User: The target is an HPr domain-containing protein from Eubacteriales.

Target sequence: MKTVTIKFGSVDNATSFVKAIEDFESHFDLIYGQYVVDAKSLLGVMTMDIRNKVDLRIMERENEMPTIMKAISPYIAA

Starting nanobody, numbered sequentially: QVQLQESGGGLVQPGGSLRLSCAASGFTISKYNLYWVRQAPGEGREWVSVIQWDTGIKYYADSVKGRFTIARDNVKNTLYLLMDSLKSDDTAVYYCAALKLPPGSYNGNVHWGQGTQVTVSS

Co-folded model of the target and the binder:
């Protein structure tokens, strides 16, 4: 299990992020405040203020982490 | 018991306008994130707009930004989508959706409407 901080900044980025991860076998959670949401659910993702940083928790399956990290790298925040 | 009913769809020429309504029953929309989602023939569902329950902040897909306006009327318990400058690419079935996440939950239940057809054709 790996956690990274990400930021969407825009609706288009949020949409692109969901598309980038939706086909992985791995499970992805977004953690913001008191809530944990399925990162593959765009409606769930849009419950938050997308201008804010959010933590992505990755539960890897099928040794996908190297490919996942490439796919999400545009969204990683400092 | 819980229902969302869309209305206001129809056939319109390019450049035209429509107002979609989504009447909620069995729950209070003021506690829900509210969405419009559309599905063109042969395509997956495309998110169109959201109004967030707590902040009232509105977001739009880039394909509709500047042309569509999401609004809610908490007194009438109704969500609206005002669509201006319609294009053929806007042809789709339009669904409203409502989502409330309980604190500490992984997922909430999404309430979906039945859809209303919008056809933009000359």
């Amino acid at each position: 299990m790996k956690t990274v901080t990400i930021k969407f900044g825009s609706v288009d980025n949020a949409t692109s992020f969901v598309k980038a991860i939706e086909d992985f076998e791995s499970h992805f959670d977004l953690i913001y405040g008191q809530y944990v949401v399925d990162a593959k659910s765009l409606l769930g993702v849009m419950t938050m203020d997308i201008r804010n940083k959010v933590d992505l928790r990755i539960m890897e399956r099928e040794n996908e982490m190297p490919t996942i990290m490439k796919a999400i790298s545009p969204y990683i925040a400092a | 018991q819980v229902q969302l009913q869309e209305s206001g769809g129809g056939l319109v020429q390019p450049g035209g306008s429509l107002r979609l309504s989504c009447a909620a029953s069995g729950f209070t929309i003021s506690k829900y994130n509210l969405y419009w989602v559309r599905q063109a023939p042969g395509e997956g569902r495309e998110w169109v707009s959201v109004i967030q329950w707590d902040t009232g902040i509105k977001y739009y897909a880039d394909s509709v930004k500047g042309r569509f306006t999401i609004a809610r009327d908490n007194v009438k318990n109704t969500l609206y989508l005002l669509m201006d400058s319609l294009k053929s690419d806007d042809t789709a079935v339009y669904y409203c959706a409502a989502l409330k996440l309980p604190p500490g939950s992984y997922n909430g239940n999404v309430h979906w409407g039945q859809g209303t057809q919008v056809t933009v054709s000359s």

Expert: All structures and binding outcomes here are predictions, with no affinity measurements behind them.

User: What does Q52R in the binder's CDR2 do?

Expert: It scores below the starting design. Binder Gln52 hydrogen-bonds to the backbone of target Met46 and Met48. The longer, charged arginine may not fit that geometry, though the candidate cannot be placed reliably.

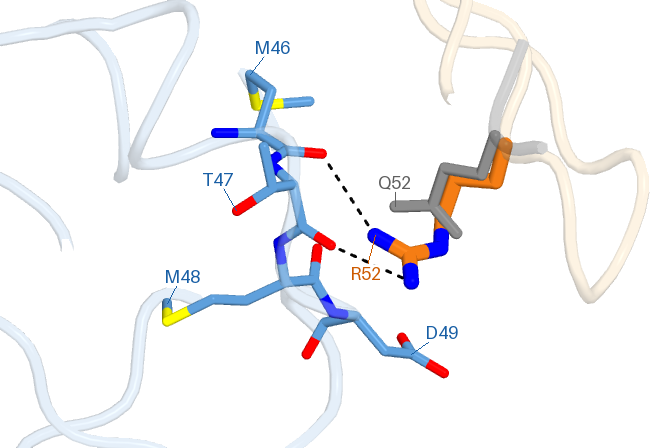
Q52R near target Met46 and Met48, with the old side chain gray, the new one orange and target residues blue. The close-ups each come from a single predicted structure, whose polar contacts are dashed; only those that persist from model to model count as bonds in the text.

User: And S105R+Y106R in CDR3?

Expert: The pair comes out ahead in the prediction and becomes the incumbent. Binder Tyr106 rests against target Asp29 and Val36, whereas Arg106 keeps the Val36 contact and forms salt bridges with Asp29 and Asp38. Position 105 loses its backbone hydrogen bond to Val36. Charge pairing plausibly outweighs that loss, but neither change is tested alone.

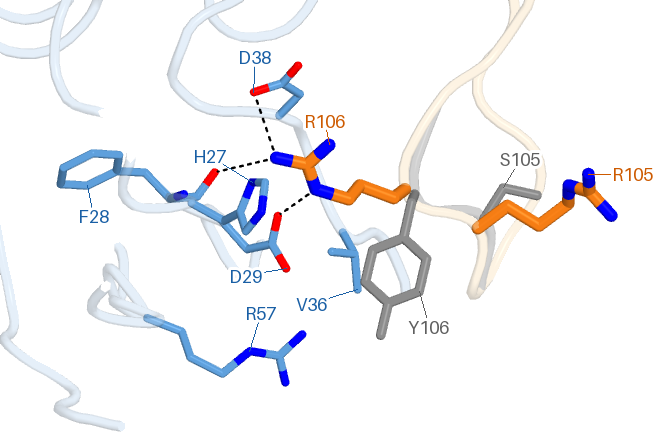
S105R+Y106R beside target Asp29, Val36 and Asp38.

User: How does P103L+R106Y compare?

Expert: It is a predicted loss. Binder Tyr106 offers a hydrogen bond to target Asp29 in place of the salt bridges. Binder Leu103 still meets target Tyr35 but lacks proline's contact with Gln34. Either change could be responsible.

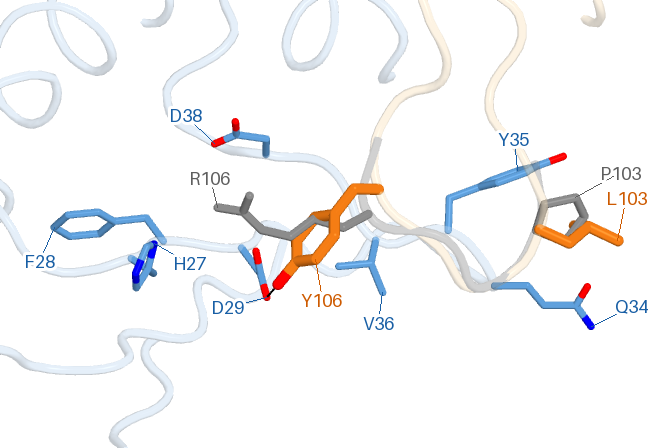
P103L+R106Y with target Asp29, Gln34, Tyr35 and Asp38.

User: What about N33Y+L99N?

Expert: The predicted effect is strongly negative. In the incumbent, Asn33 of CDR1 lies against target Thr47, and Leu99 of CDR3 grazes target Leu43, Gly44 and Thr47. No dependable complex emerges, so crowding by tyrosine and a poor polar fit for asparagine are only possibilities.

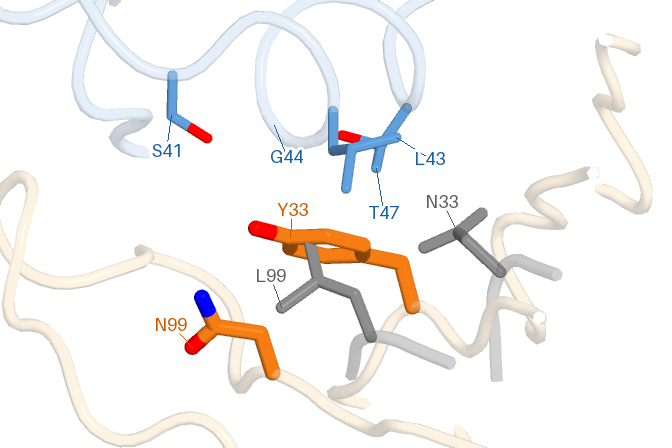
N33Y+L99N near target Leu43, Gly44 and Thr47.

User: How does G104M+V110A fare?

Expert: It comes out behind in the prediction. Binder Gly104 makes a backbone hydrogen bond with target Gln34, and binder Val110 contacts target Leu43. Methionine may restrict the loop's shape, and alanine may cover Leu43 less well, but the candidate's placement is uncertain.

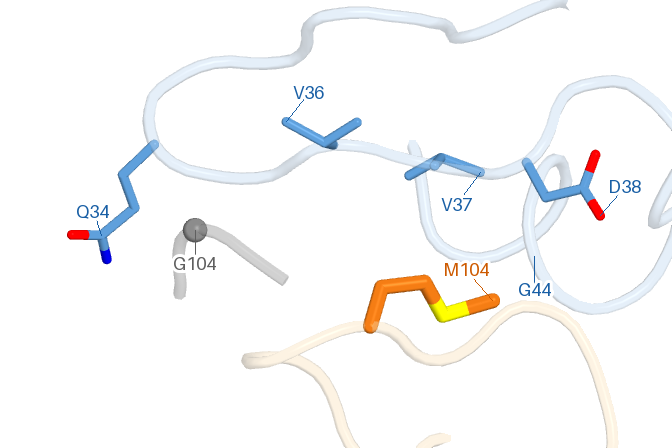
G104M laid onto the earlier design's pose, near target Gln34 and Val36.

User: What happens with L99V?

Expert: It is predicted to be harmful. Binder Val99 settles against target Thr47, replacing leucine's lighter, broader contacts. Elsewhere, binder Val110 loses target Leu43, and binder Arg106 fits less closely against target Asp38. The shorter, branched side chain may shift the rest of CDR3.

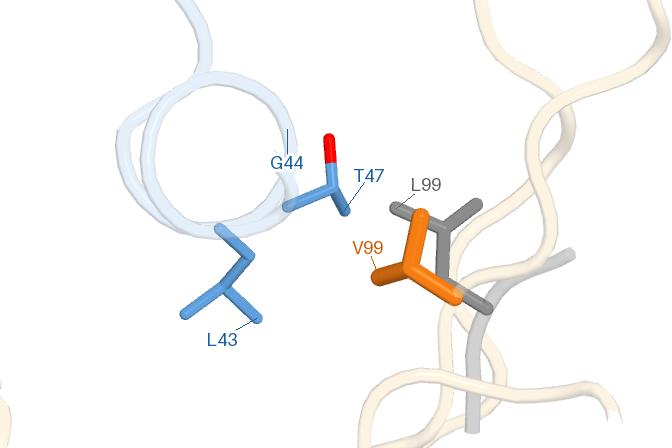
L99V beside target Leu43, Gly44 and Thr47.

User: And R105Y+R106F?

Expert: This candidate scores below the incumbent. Binder Arg105 only brushes target Val36, but Arg106 pairs with target Asp29 and Asp38, which phenylalanine cannot do. Lost charge pairing is a reasonable guess, with no trustworthy structure to confirm it.

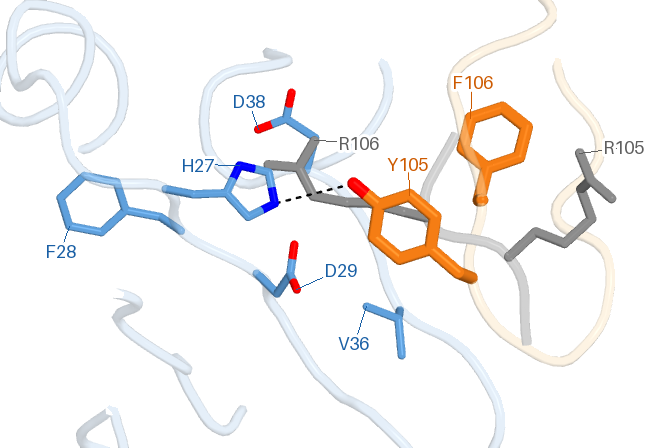
R105Y+R106F near target Asp29, Val36 and Asp38.

User: What does L99G+R105K give?

Expert: A large predicted loss. Glycine removes the binder side chain bordering target Leu43, Gly44 and Thr47 and may loosen CDR3, while lysine keeps the charge near target Val36. L99G is chemically the more drastic change, but the two are not separated and the new contacts are unresolved.

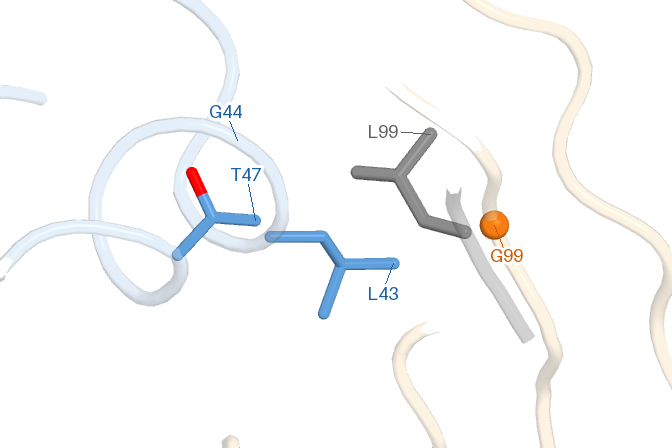
L99G with target Leu43, Gly44 and Thr47.

User: How about Y35K+P103I?

Expert: It falls far behind in the prediction. The binder's Tyr35, in CDR1, lies against target Leu43 and hydrogen-bonds to its backbone, while binder Pro103 meets the target's Gln34 and Tyr35. The candidate has no reliable placement. Lysine may put a charge against a hydrophobic surface, and isoleucine gives up proline's rigidity.

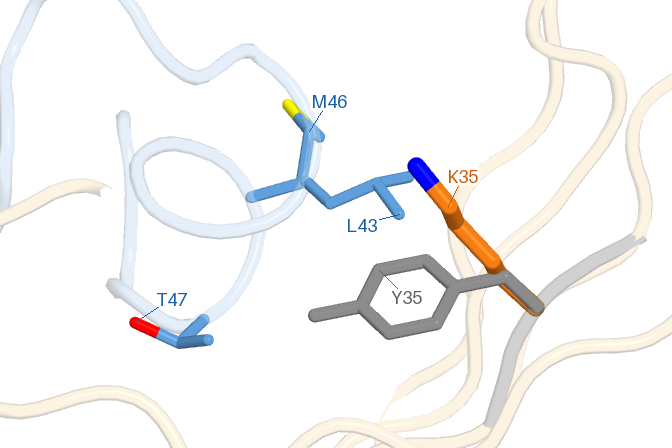
Y35K laid onto the earlier design's pose, near target Leu43, Met46 and Thr47.

User: What is the result of L34M+N107Y?

Expert: It is predicted to be helpful, and both changes join the incumbent. Binder Asn107 hardly reaches target Asp38, whereas the larger Tyr107 rests against it. Position 34 in CDR1 has no persistent target contact either way. Binder Trp47 gains target Leu43, while binder Pro103 loosens from target Gln34 and binder Arg106 loses target Asp38, salt bridge included. The added contact surface may compensate, though the credit belongs to the pair.

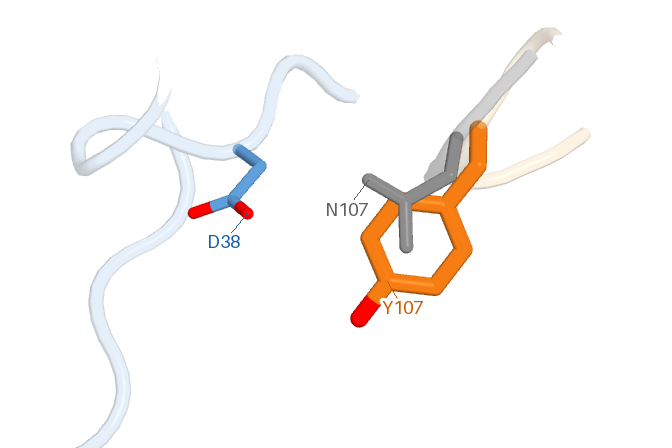
N107Y beside target Asp38.

User: And Q52F+Y107D?

Expert: That scores far below the new incumbent. Phenylalanine's side chain cannot reproduce binder Gln52's hydrogen bonds to target Met46 and Met48, and Asp107 would put a negative charge by target Asp38. Both explanations are inferences, since the modelled complex is unreliable.

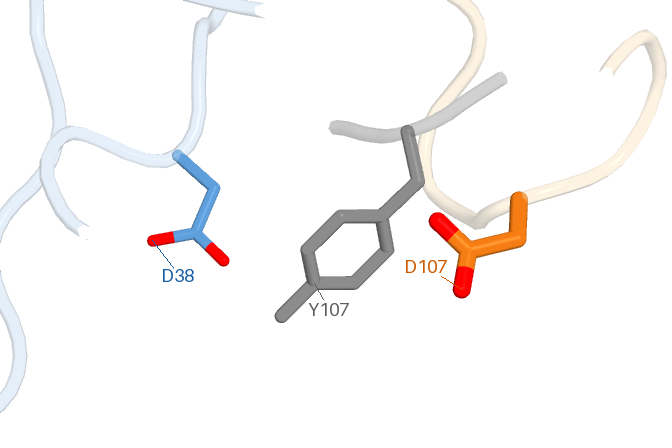
Y107D laid onto the earlier design's pose, beside target Asp38.

User: What does P102E+V110E do?

Expert: It is predicted to be very harmful. Binder position 102 skims target Tyr35 before and after. Binder Glu110 still meets target Leu43, but brings a charge where valine offers a hydrophobic match. The interface also rearranges: binder Ala97 and Leu99 close on Leu43 as Trp47 leaves it, and binder Val50 and Gln52 lose their contact and hydrogen bond, respectively, with target Met46. The added charges may drive this shift.

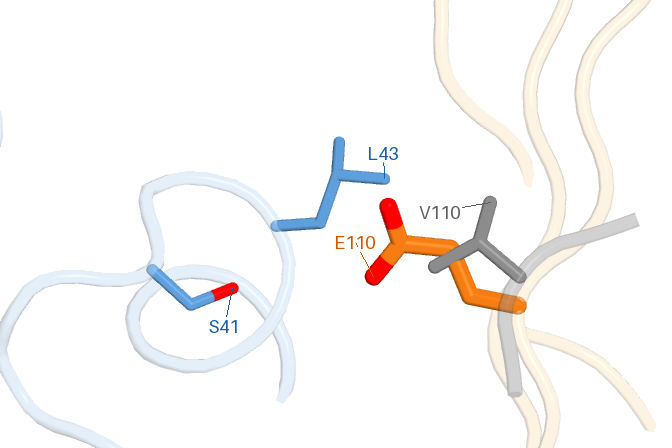
V110E near target Ser41 and Leu43.

User: How does P103N+R105K compare?

Expert: The predicted effect is negative. Binder Asn103 sits closer to target Gln34 than proline does, and Lys105, like arginine, only grazes target Val36. These contacts do not explain the loss.

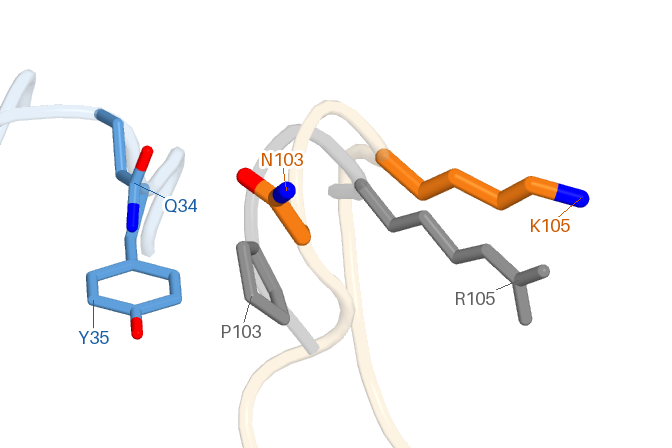
P103N+R105K with target Gln34 and Tyr35.

User: What about D54E?

Expert: It brings a large predicted gain and is carried forward. Neither aspartate nor glutamate at this CDR2 position touches the target consistently. In CDR3, however, binder Pro103 regains target Gln34, while binder Arg105 gains contact with target Ile31 and a backbone hydrogen bond with Gln34. The effect appears indirect, and the contacts do not show how the longer side chain produces it.

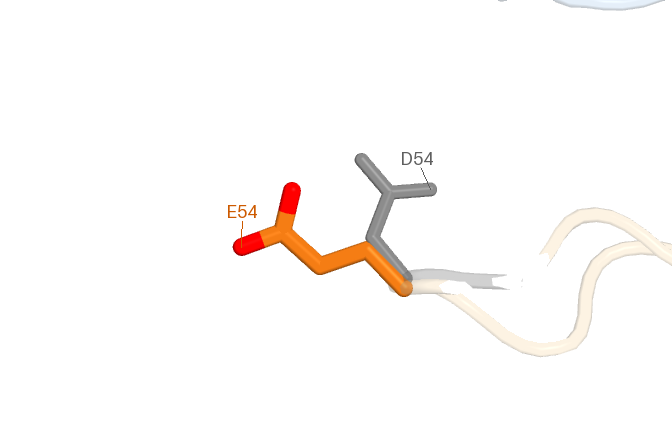
D54E, with no target residue close enough to be drawn.

User: And Y107N?

Expert: It comes out behind in the prediction. In the incumbent, Tyr107 now hydrogen-bonds to target Asp29 and lies across Asp29, Val36, Val37 and Asp38. Asn107 instead bonds to the backbone of Val36 and Asp38. Binder Gln52, Tyr59 and Arg106 gain interactions, including an Arg106 salt bridge to target Asp29, but binder Leu99 loses target Thr47, and binder Arg105 loses its Ile31 contact and Gln34 bond. The ring's broad coverage seems to be worth more than these replacements.

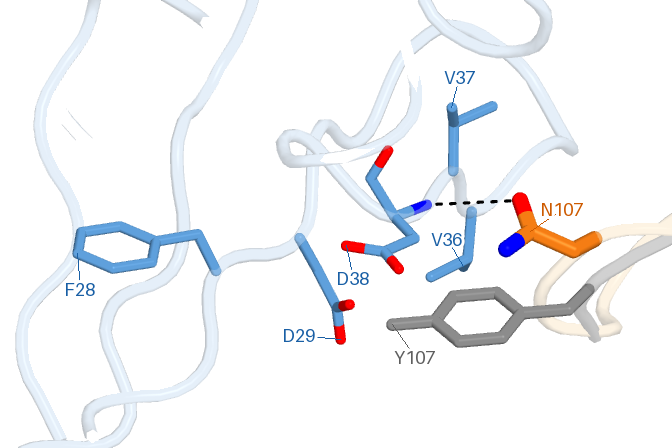
Y107N near target Asp29, Val36, Val37 and Asp38.

User: What happens with Y107L?

Expert: The predicted loss is large. Binder Leu107 keeps no lasting target contact, and the same Leu99 and Arg105 interactions disappear. Leucine supplies neither tyrosine's flat ring nor asparagine's polar group, which may be why it suits this partly acidic surface so poorly.

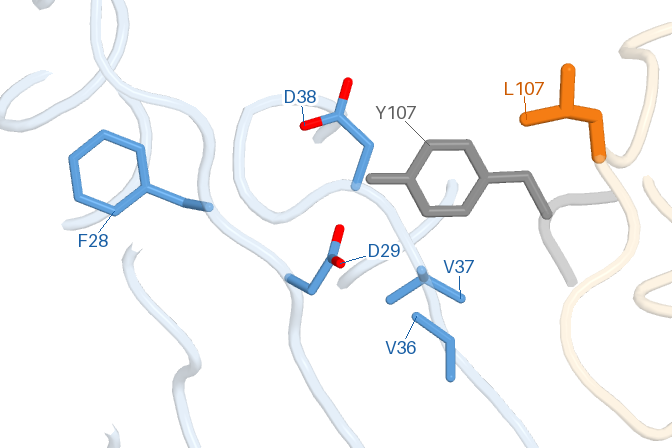
Y107L near target Asp29, Val36, Val37 and Asp38.

User: Which design is best overall?

Expert: The one carrying L34M+D54E+S105R+Y106R+N107Y. It scores far above the start, and its interface is predicted with confidence.

Final sequence: QVQLQESGGGLVQPGGSLRLSCAASGFTISKYNMYWVRQAPGEGREWVSVIQWETGIKYYADSVKGRFTIARDNVKNTLYLLMDSLKSDDTAVYYCAALKLPPGRRYGNVHWGQGTQVTVSS

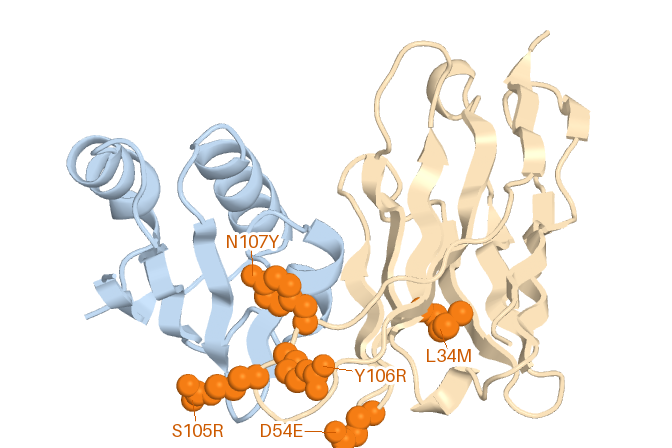
The whole final complex, with the target pale blue, the binder pale orange and side chains that differ from the start as orange spheres.

User: What does this target want from a binder?

Expert: The predictions favor hydrophobic and aromatic cover for target Val11, Leu42, Leu43 and Met46, supplied by binder Tyr35, Trp47, Val50, Tyr59, Val110 and Trp112. Nearby, they favor binder Gln52 for hydrogen bonds to the target backbone, and Leu99 alongside Asn33 at target Thr47.

Around target Gln34 to Asp38, they favor a closely fitting CDR3, with side-chain contacts from Leu101 and Pro103, backbone bonds from Gly104 and Arg105, and a tyrosine at 107 that also reaches target Asp29. Binder Arg106 arrives in a favorable pair, but its salt bridges are absent from the final model. Glutamate is preferred to aspartate at binder position 54 despite making no steady contact.

Single changes argue against arginine at 52, valine at 99, and asparagine or especially leucine at 107. Paired changes suggest, less firmly, keeping Pro103 and Gly104, and avoiding charges beside target Leu43 or an acidic side chain facing target Asp38.